A lysine on one strand of the curli assembly protein CsgC, from Limnobaculum, stands out at this binding site. It shares its strand with a glutamate, a methionine and a second lysine, so a binder meets both charges, a greasy side chain and exposed backbone within a short stretch.

The target, which may be one domain of the protein: MSFLLAAALSNQLWFSTQQDAGNYTITPMVNLDSNCECTVSIEVQRKGSQGESRSLQQSHISLEGKKERALGQMKLNISQDDRVNITVTLSNGGNIEMKKQWSSSSKM

The starting binder, a nanobody: QVQLVETGGGLVQPGGSLRLSCTASGFTFDLPYENWVRQAPGKGLEWLSGIDVDSGKTYYADSVKGRFTISRDNAKNTLYLQMNSLQPDDTAVYFCAKSDQLFKGGAIGSEGAIWGQGTQVTVSS

Structure prediction before any mutation:
Amino acid sequence: MSFLLAAALSNQLWFSTQQDAGNYTITPMVNLDSNCECTVSIEVQRKGSQGESRSLQQSHISLEGKKERALGQMKLNISQDDRVNITVTLSNGGNIEMKKQWSSSSKM
Amino acid sequence: QVQLVETGGGLVQPGGSLRLSCTASGFTFDLPYENWVRQAPGKGLEWLSGIDVDSGKTYYADSVKGRFTISRDNAKNTLYLQMNSLQPDDTAVYFCAKSDQLFKGGAIGSEGAIWGQGTQVTVSS
Repeated sequence: MSFLLAAALSNQLWFSTQQDAGNYTITPMVNLDSNCECTVSIEVQRKGSQGESRSLQQSHISLEGKKERALGQMKLNISQDDRVNITVTLSNGGNIEMKKQWSSSSKM
Repeated sequence: QVQLVETGGGLVQPGGSLRLSCTASGFTFDLPYENWVRQAPGKGLEWLSGIDVDSGKTYYADSVKGRFTISRDNAKNTLYLQMNSLQPDDTAVYFCAKSDQLFKGGAIGSEGAIWGQGTQVTVSS
């Protein structure tokens, strides 16, 4: 049992999700080993039978190392006919370059 | 599940060139960064290069910039590392890895990363 959690010191980026039928609350979360003056980019792409849309938001954020932080929160209504992809990118132009994608149809 | 297989290692003289290949046996949707990492005898892991498979943007460690080139053939699901001007200090086992991040800056081996088995490169006269 002495092994194995040392790898948990790596930088982490993930989604916290909550779903009630077609209503999703999606929160990108980060925990970095060291401080970062980072750019956060959140891209939302929706494709459905009625067409496509894309939004991109970028912001600068000061992140404290070794501390879990929400990068934003998105509340989306997603019908069964739509596919939504959310891409969150975290970068400081140097040693931090991370990306996570959430998809409404990840089981396919 | 996905497996990565590196090929192209071998013995080369100083100043020579090799191209490494890393072929994936399946698809991942959550691991858009592909990294090359090496481990020299008796040393830790060193990140060399990476690519964001979505954008095609490439990244290099300062120690290999100008000598190594990362590229990808999407149709073959294969990652490449072209290594030129090889020197004895480049002797190592070379690994490819798929991850949600670049391993630049010492954070090598993120949770959920997929690694190949490695290929030996030996630079010796």

Every structure here is computed, and every effect rests on how a predicted interface scores, not on a measurement. Numbering runs sequentially along each chain, without an antibody scheme.

That lysine is target K99. At the start, it forms salt bridges with binder D52 and D54 in the CDR2 loop, while P32 and Y33 of CDR1 rest against it and CDR3 hydrogen bonds to the backbone of its strand. Each design alters the current lead, the best-scoring sequence so far.

## Design 1: Smaller, polar side chains

What happens when the binder takes on Y33H in CDR1 and L102N in CDR3?

Result: The pair scores below the starting design. Binder Y33 hydrogen bonds to target E97 and lies across E97, M98 and K99, while binder L102 leans on E97 and bonds to its backbone. The variant cannot be placed reliably. Both replacements may cover the strand less well, but their effects are inseparable.

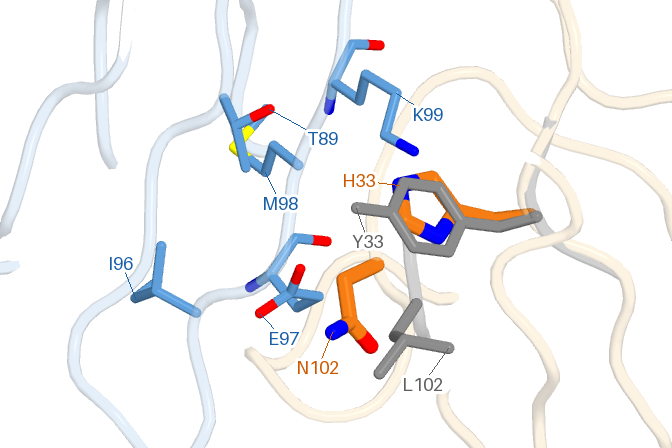
Y33H and L102N are overlaid on the earlier pose near target E97, M98 and K99, with old side chains gray, new ones orange and target residues blue. Only one of the repeated predictions is pictured each time, with dashes for its possible hydrogen bonds; only those that persist from model to model count as bonds in the text.

## Design 2: A longer acid and a new charge

How does the binder fare with D30E in CDR1 and Q101K in CDR3?

Result: The combination is predicted to be deleterious. Binder D30 has no consistent partner, but binder Q101 hydrogen bonds to the backbone of target N11 and sits against M98. Lysine may suit that spot poorly, though no dependable complex emerges to confirm it.

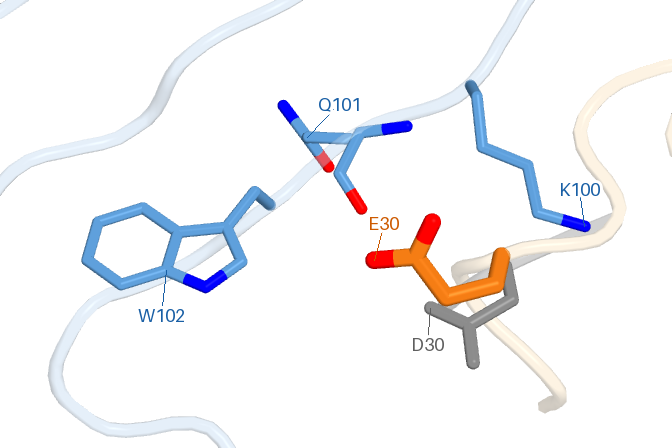
D30E is overlaid on the earlier pose beside target K100, Q101 and W102.

## Design 3: Arginine near a glutamate

What do Y59R in CDR2 and G105S in CDR3 do together?

Result: They score below the starting design. Binder Y59 rests on target E97, and binder G105 grazes target N95. Arginine might seem a natural partner for E97, but the variant's placement is uncertain. Losing either the flat ring or glycine's flexibility could be responsible.

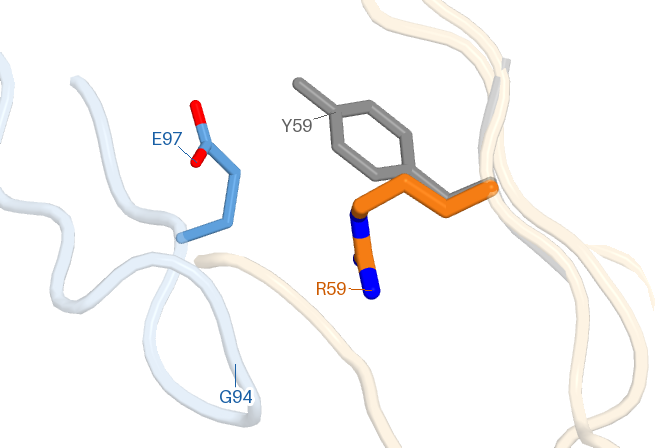
Y59R is superimposed on the earlier pose with target G94 and E97.

## Design 4: One base for another

Does it matter if CDR1 takes D30G and CDR3 takes K104R?

Result: This design scores above the start and becomes the current lead. Binder K104 lay against target loop residues G94 and N95. R104 keeps the N95 contact and hydrogen bonds to the G94 backbone, a job suited to arginine's broad, donor-rich tip. Binder position 30 has no lasting contact before or after, but cannot be ruled out as a contributor.

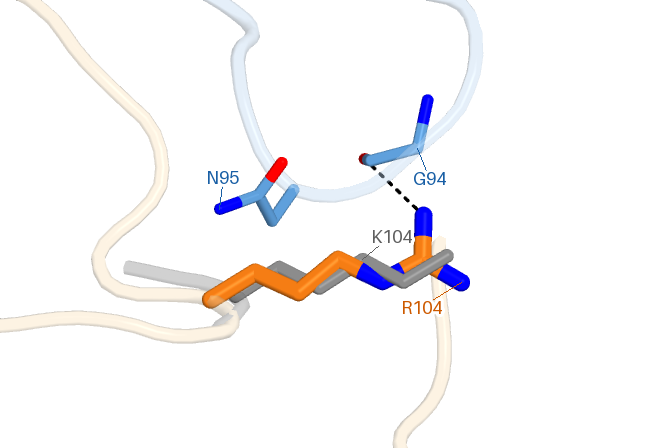
K104R appears beside target G94 and N95.

## Design 5: Leucine and serine

What follows from combining F29L in CDR1 with G105S in CDR3?

Result: The pair scores below the current lead. Binder F29 packs against target M108, binder G105 only brushes target N95, and the variant has no trustworthy pose. G105S has now appeared in two setbacks, which casts suspicion on it without isolating it.

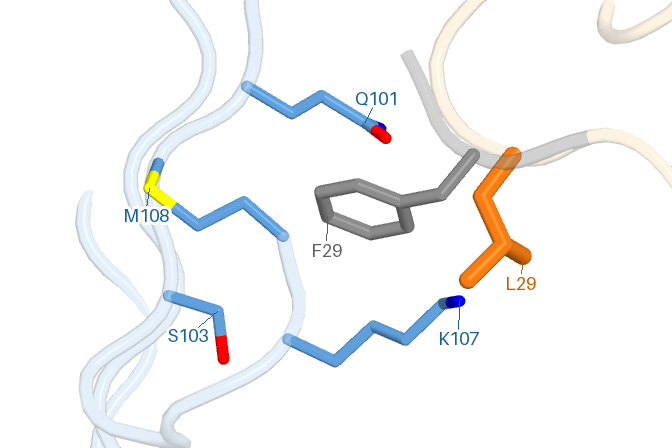
F29L is shown with target Q101, S103, K107 and M108.

## Design 6: Removing charges from CDR3

How does the binder respond to D100G and R104F?

Result: The prediction is strongly deleterious. Binder D100 pairs its backbone with target K99 and forms a salt bridge with K100, while binder R104 bonds to the target G94 backbone. The new arrangement is unresolved, but glycine cannot supply that salt bridge, nor a phenylalanine side chain that hydrogen bond.

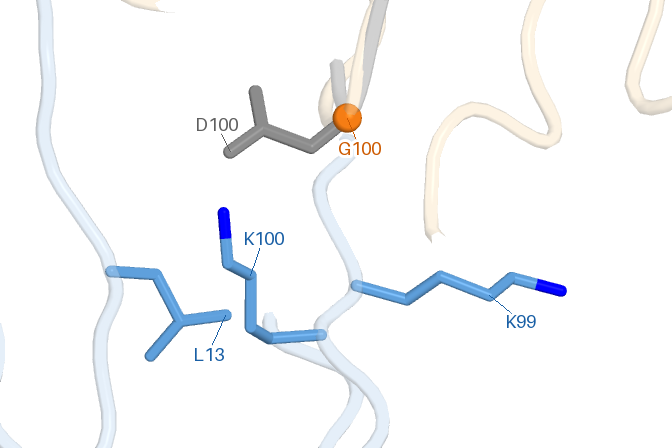
D100G is overlaid on the earlier pose near target L13, K99 and K100.

## Design 7: Neighbors in CDR3

What if the binder keeps its acid with D100E and adds Q101M?

Result: It scores far below the current lead, with no reliable placement. Glutamate's extra carbon may misalign the charge that met target K100, and methionine lacks the amide with which binder Q101 can bond to target N11. Either could matter.

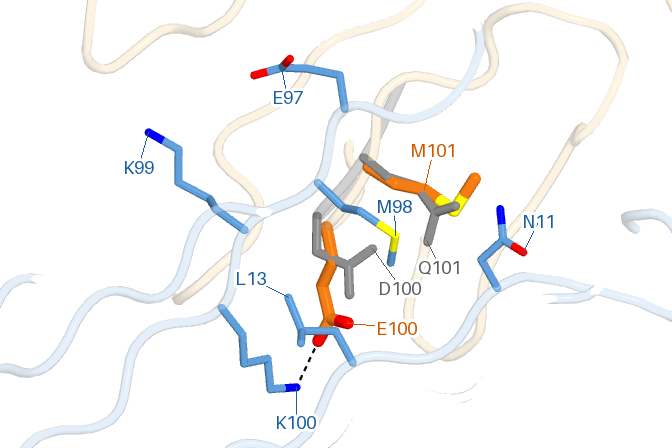
D100E and Q101M are shown with target N11, M98, K99 and K100.

## Design 8: Leucine to glycine

What does L102G in CDR3 do alone?

Result: This substitution is predicted to be strongly deleterious. Binder L102 meets target E97 through both packing and a backbone hydrogen bond, and the glycine variant finds no convincing pose. Glycine could in principle make the same bond, so leucine probably contributes by covering E97 or by restraining the loop.

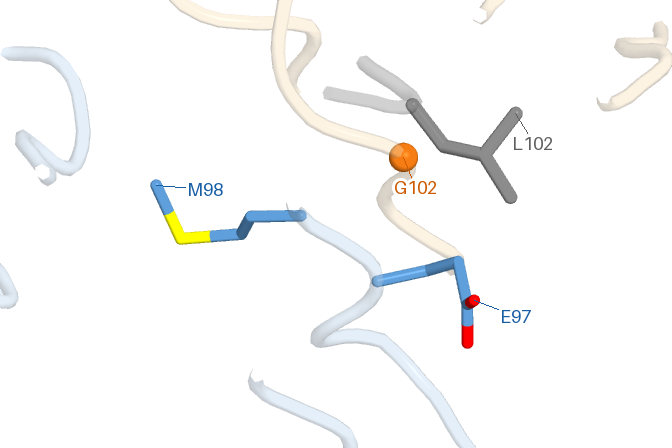
L102G is laid over the earlier pose beside target E97 and M98.

## Design 9: Proline to phenylalanine

How does P32F in CDR1 change things?

Result: It is predicted to be beneficial and joins the current lead. Binder P32 packed against target K99, whereas F32 reaches both K99 and target Q101. These side chains project from the same face of the strand, and a broad aromatic ring plausibly covers their hydrocarbon stems better.

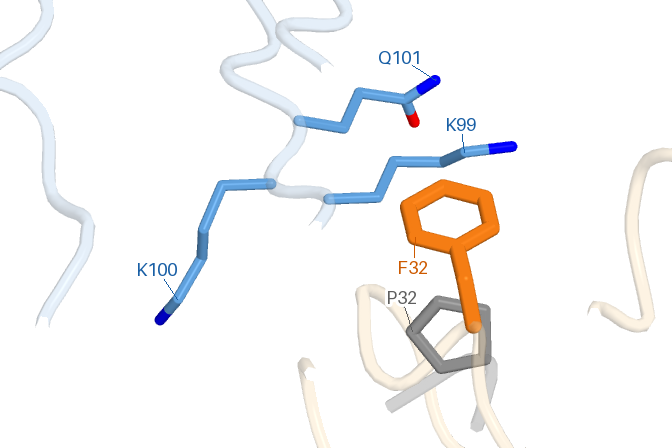
P32F is shown with target K99, K100 and Q101.

## Design 10: Threonine and methionine

Where does V53T in CDR2, paired with Q101M in CDR3, leave the binder?

Result: It scores below the current lead. Binder position 53 makes no regular target contact in either form. Binder M101 still touches target N11 and M98 but loses glutamine's hydrogen bond to the N11 backbone, the likeliest cost.

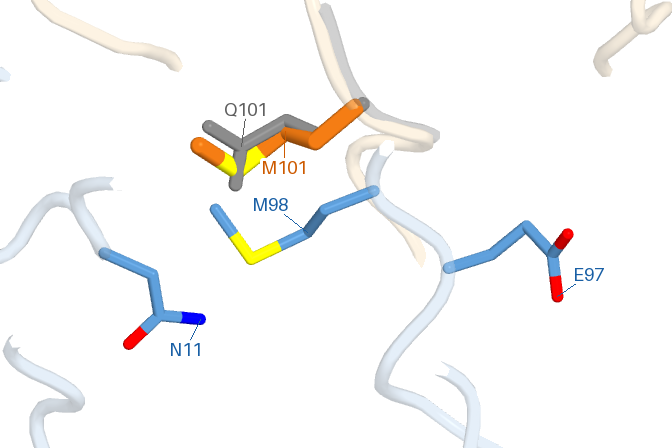
Q101M appears with target N11, E97 and M98.

## Design 11: Methionine and serine

And if Q101M comes with A107S, also in CDR3?

Result: This pairing scores far below the current lead. Again the hydrogen bond to target N11 gives way to simple packing. Binder residue 107 moves from skimming target L9 to skimming N11 and D33, and binder R104 gains contact with target N95. These small changes do not explain the larger drop.

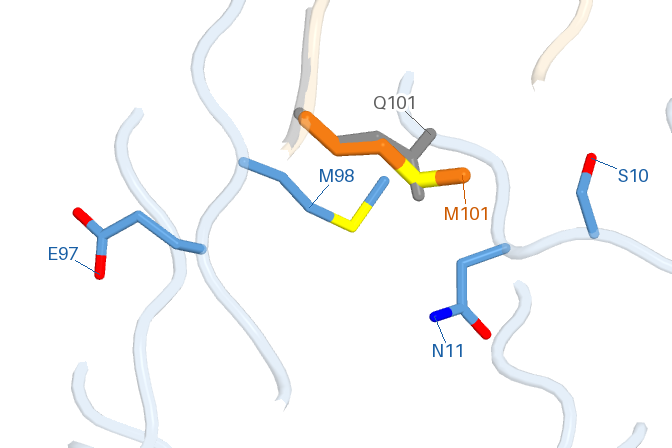
Q101M is shown among target S10, N11, E97 and M98.

## Design 12: Hydrophobic swaps

Do the conservative substitutions L31I in CDR1 and I108V in CDR3 register?

Result: Together they score above the current lead, and both are kept. Neither position holds a steady target contact before or after, but binder G30 gains a backbone hydrogen bond with the backbone of target Q101. The neighboring I31 may adjust CDR1, though neither substitution is tested alone.

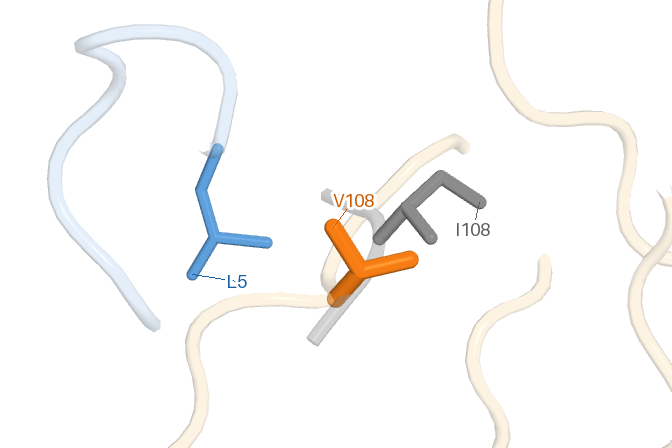
I108V is shown with target L5.

## Design 13: Hydroxyls in CDR3

What is the effect of R104Y with G109T?

Result: The pair is predicted to be deleterious. Binder Y104 lies against target G94 and N95 but lacks arginine's hydrogen bond to the G94 backbone. Binder residue 109 only grazes target S10 either way, so the lost bond is the more apparent explanation.

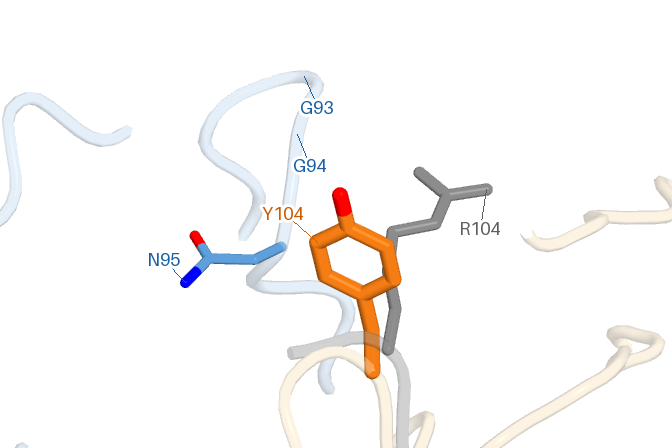
R104Y appears beside target G93, G94 and N95.

## Design 14: Serine to asparagine

How does S110N, further along CDR3, compare?

Result: It scores above the current lead and is carried forward. Binder S110 hardly reached target S10, while N110 hydrogen bonds to the target N11 backbone and packs against Q12. The longer amide side chain seems to span a gap that serine cannot.

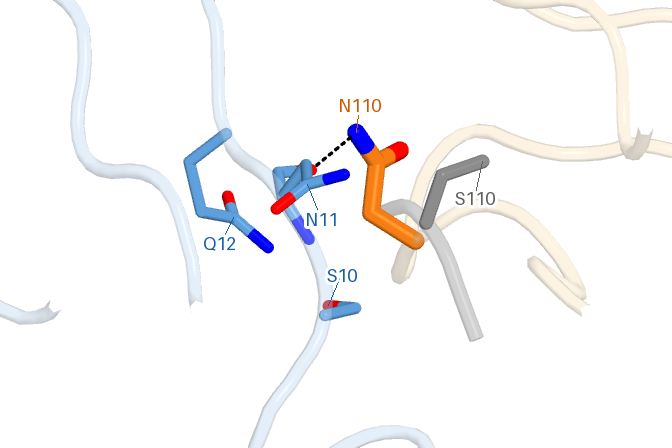
S110N is shown with target S10, N11 and Q12.

## Design 15: Glycine to serine

What comes of adding a small side chain to CDR1 with G30S?

Result: The design scores far below the current lead. Binder G30's backbone bond to target Q101 dwindles to a glancing contact, the binder shifts, and its N110 loses the bond to target N11. Binder R104 gains contact with target N95, evidently too little to compensate. In this lead, the backbone pairing may need glycine's small size or unusual backbone angles.

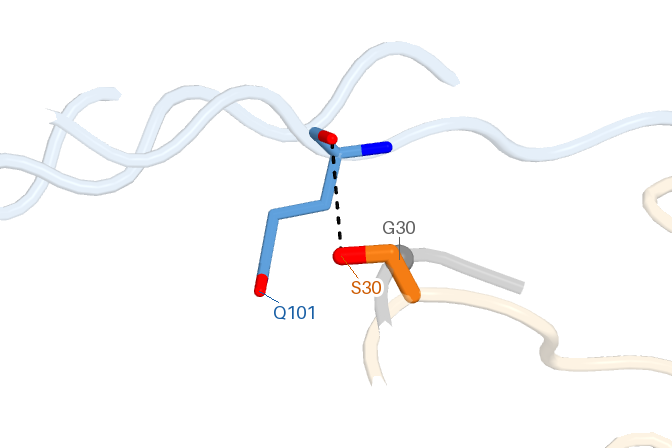
G30S appears beside target Q101.

## Design 16: Trading ring and acid

What if F32D in CDR1 and D54Y in CDR2 exchange the places of an aromatic and an acid?

Result: The exchange is predicted to be strongly deleterious. It removes binder F32's ring from target K99 and Q101, along with binder D54's salt bridge to K99, and leaves the pose uncertain. The arrangement of these groups around the lysine appears to matter as well as their presence.

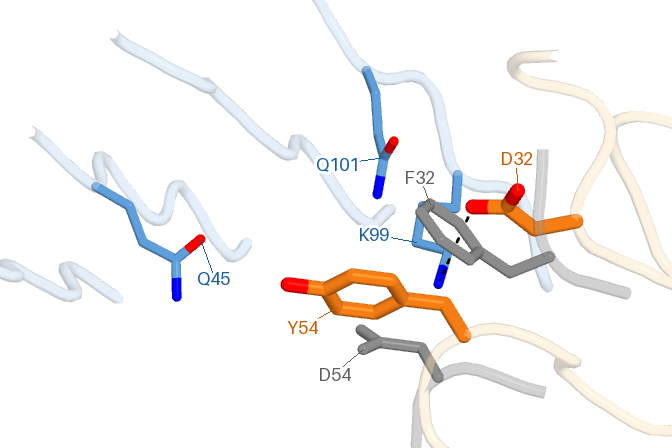
F32D and D54Y are shown with target Q45, K99 and Q101.

## Design 17: Acid to amide

How does D100N in CDR3 fare, with similar shape but no charge?

Result: It scores far below the current lead. Binder N100 retains the backbone bond to target K99 but loses the salt bridge to K100. The pose moves, bringing binder W115 against target F3 and breaking the bonds from binder G30 to target Q101 and binder N110 to target N11. This single substitution suggests that the charge helps align the whole interface.

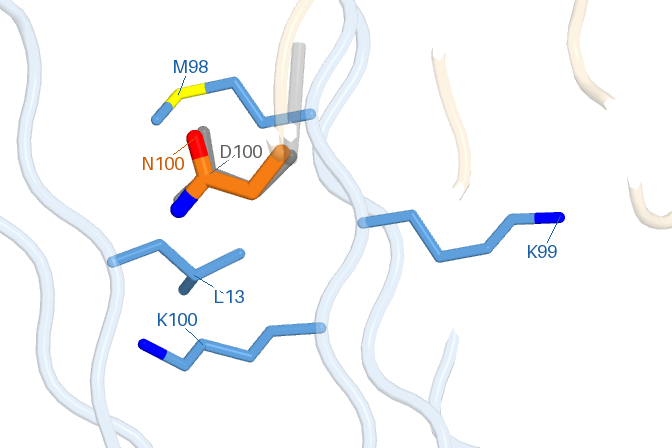
D100N is shown with target L13, M98, K99 and K100.

## What the predictions favor

The best overall is design 14, which carries D30G, L31I, P32F, K104R, I108V and S110N. It scores far above the start, and its interface is predicted with confidence.

Its sequence: QVQLVETGGGLVQPGGSLRLSCTASGFTFGIFYENWVRQAPGKGLEWLSGIDVDSGKTYYADSVKGRFTISRDNAKNTLYLQMNSLQPDDTAVYFCAKSDQLFRGGAVGNEGAIWGQGTQVTVSS

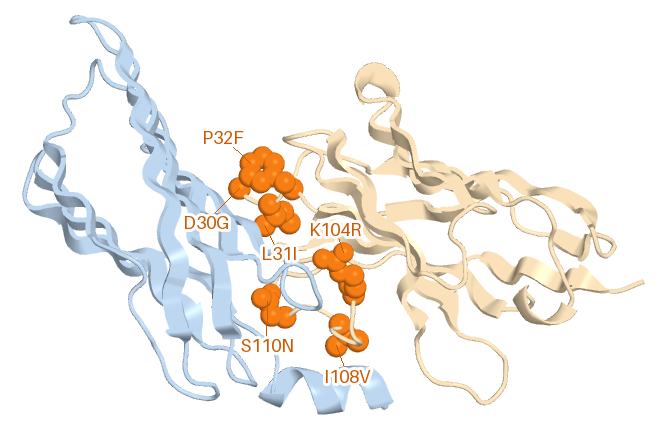
The final complex shows the target in pale blue and the binder in pale orange, with side chains that differ from the start as orange spheres.

The predictions favor a binder that pairs with the backbone of the target strand from E97 to Q101. Binder L102, D100 and G30 do this, and single substitutions support a substantial hydrophobic side chain at 102, a negatively charged aspartate at 100 and glycine at 30.

Around that strand, the modelled interface combines rings and acids. Binder F32, Y33 and Y59 cover the target's side chains, while binder D52 and D54 meet the charge of target K99. Toward the target's loops, side chains that hydrogen bond to backbone are preferred: amides at binder 101 and 110 for target N11, and arginine at binder 104 for target G94. In the final model, that arginine also forms a salt bridge with target E97.

The clearest things to avoid in the binder are neutralizing D100, stripping L102 to glycine and putting serine at 30. Paired substitutions also argue, less directly, against removing the aromatic rings or trading the hydrogen bonds of binder Q101 and R104 for packing alone.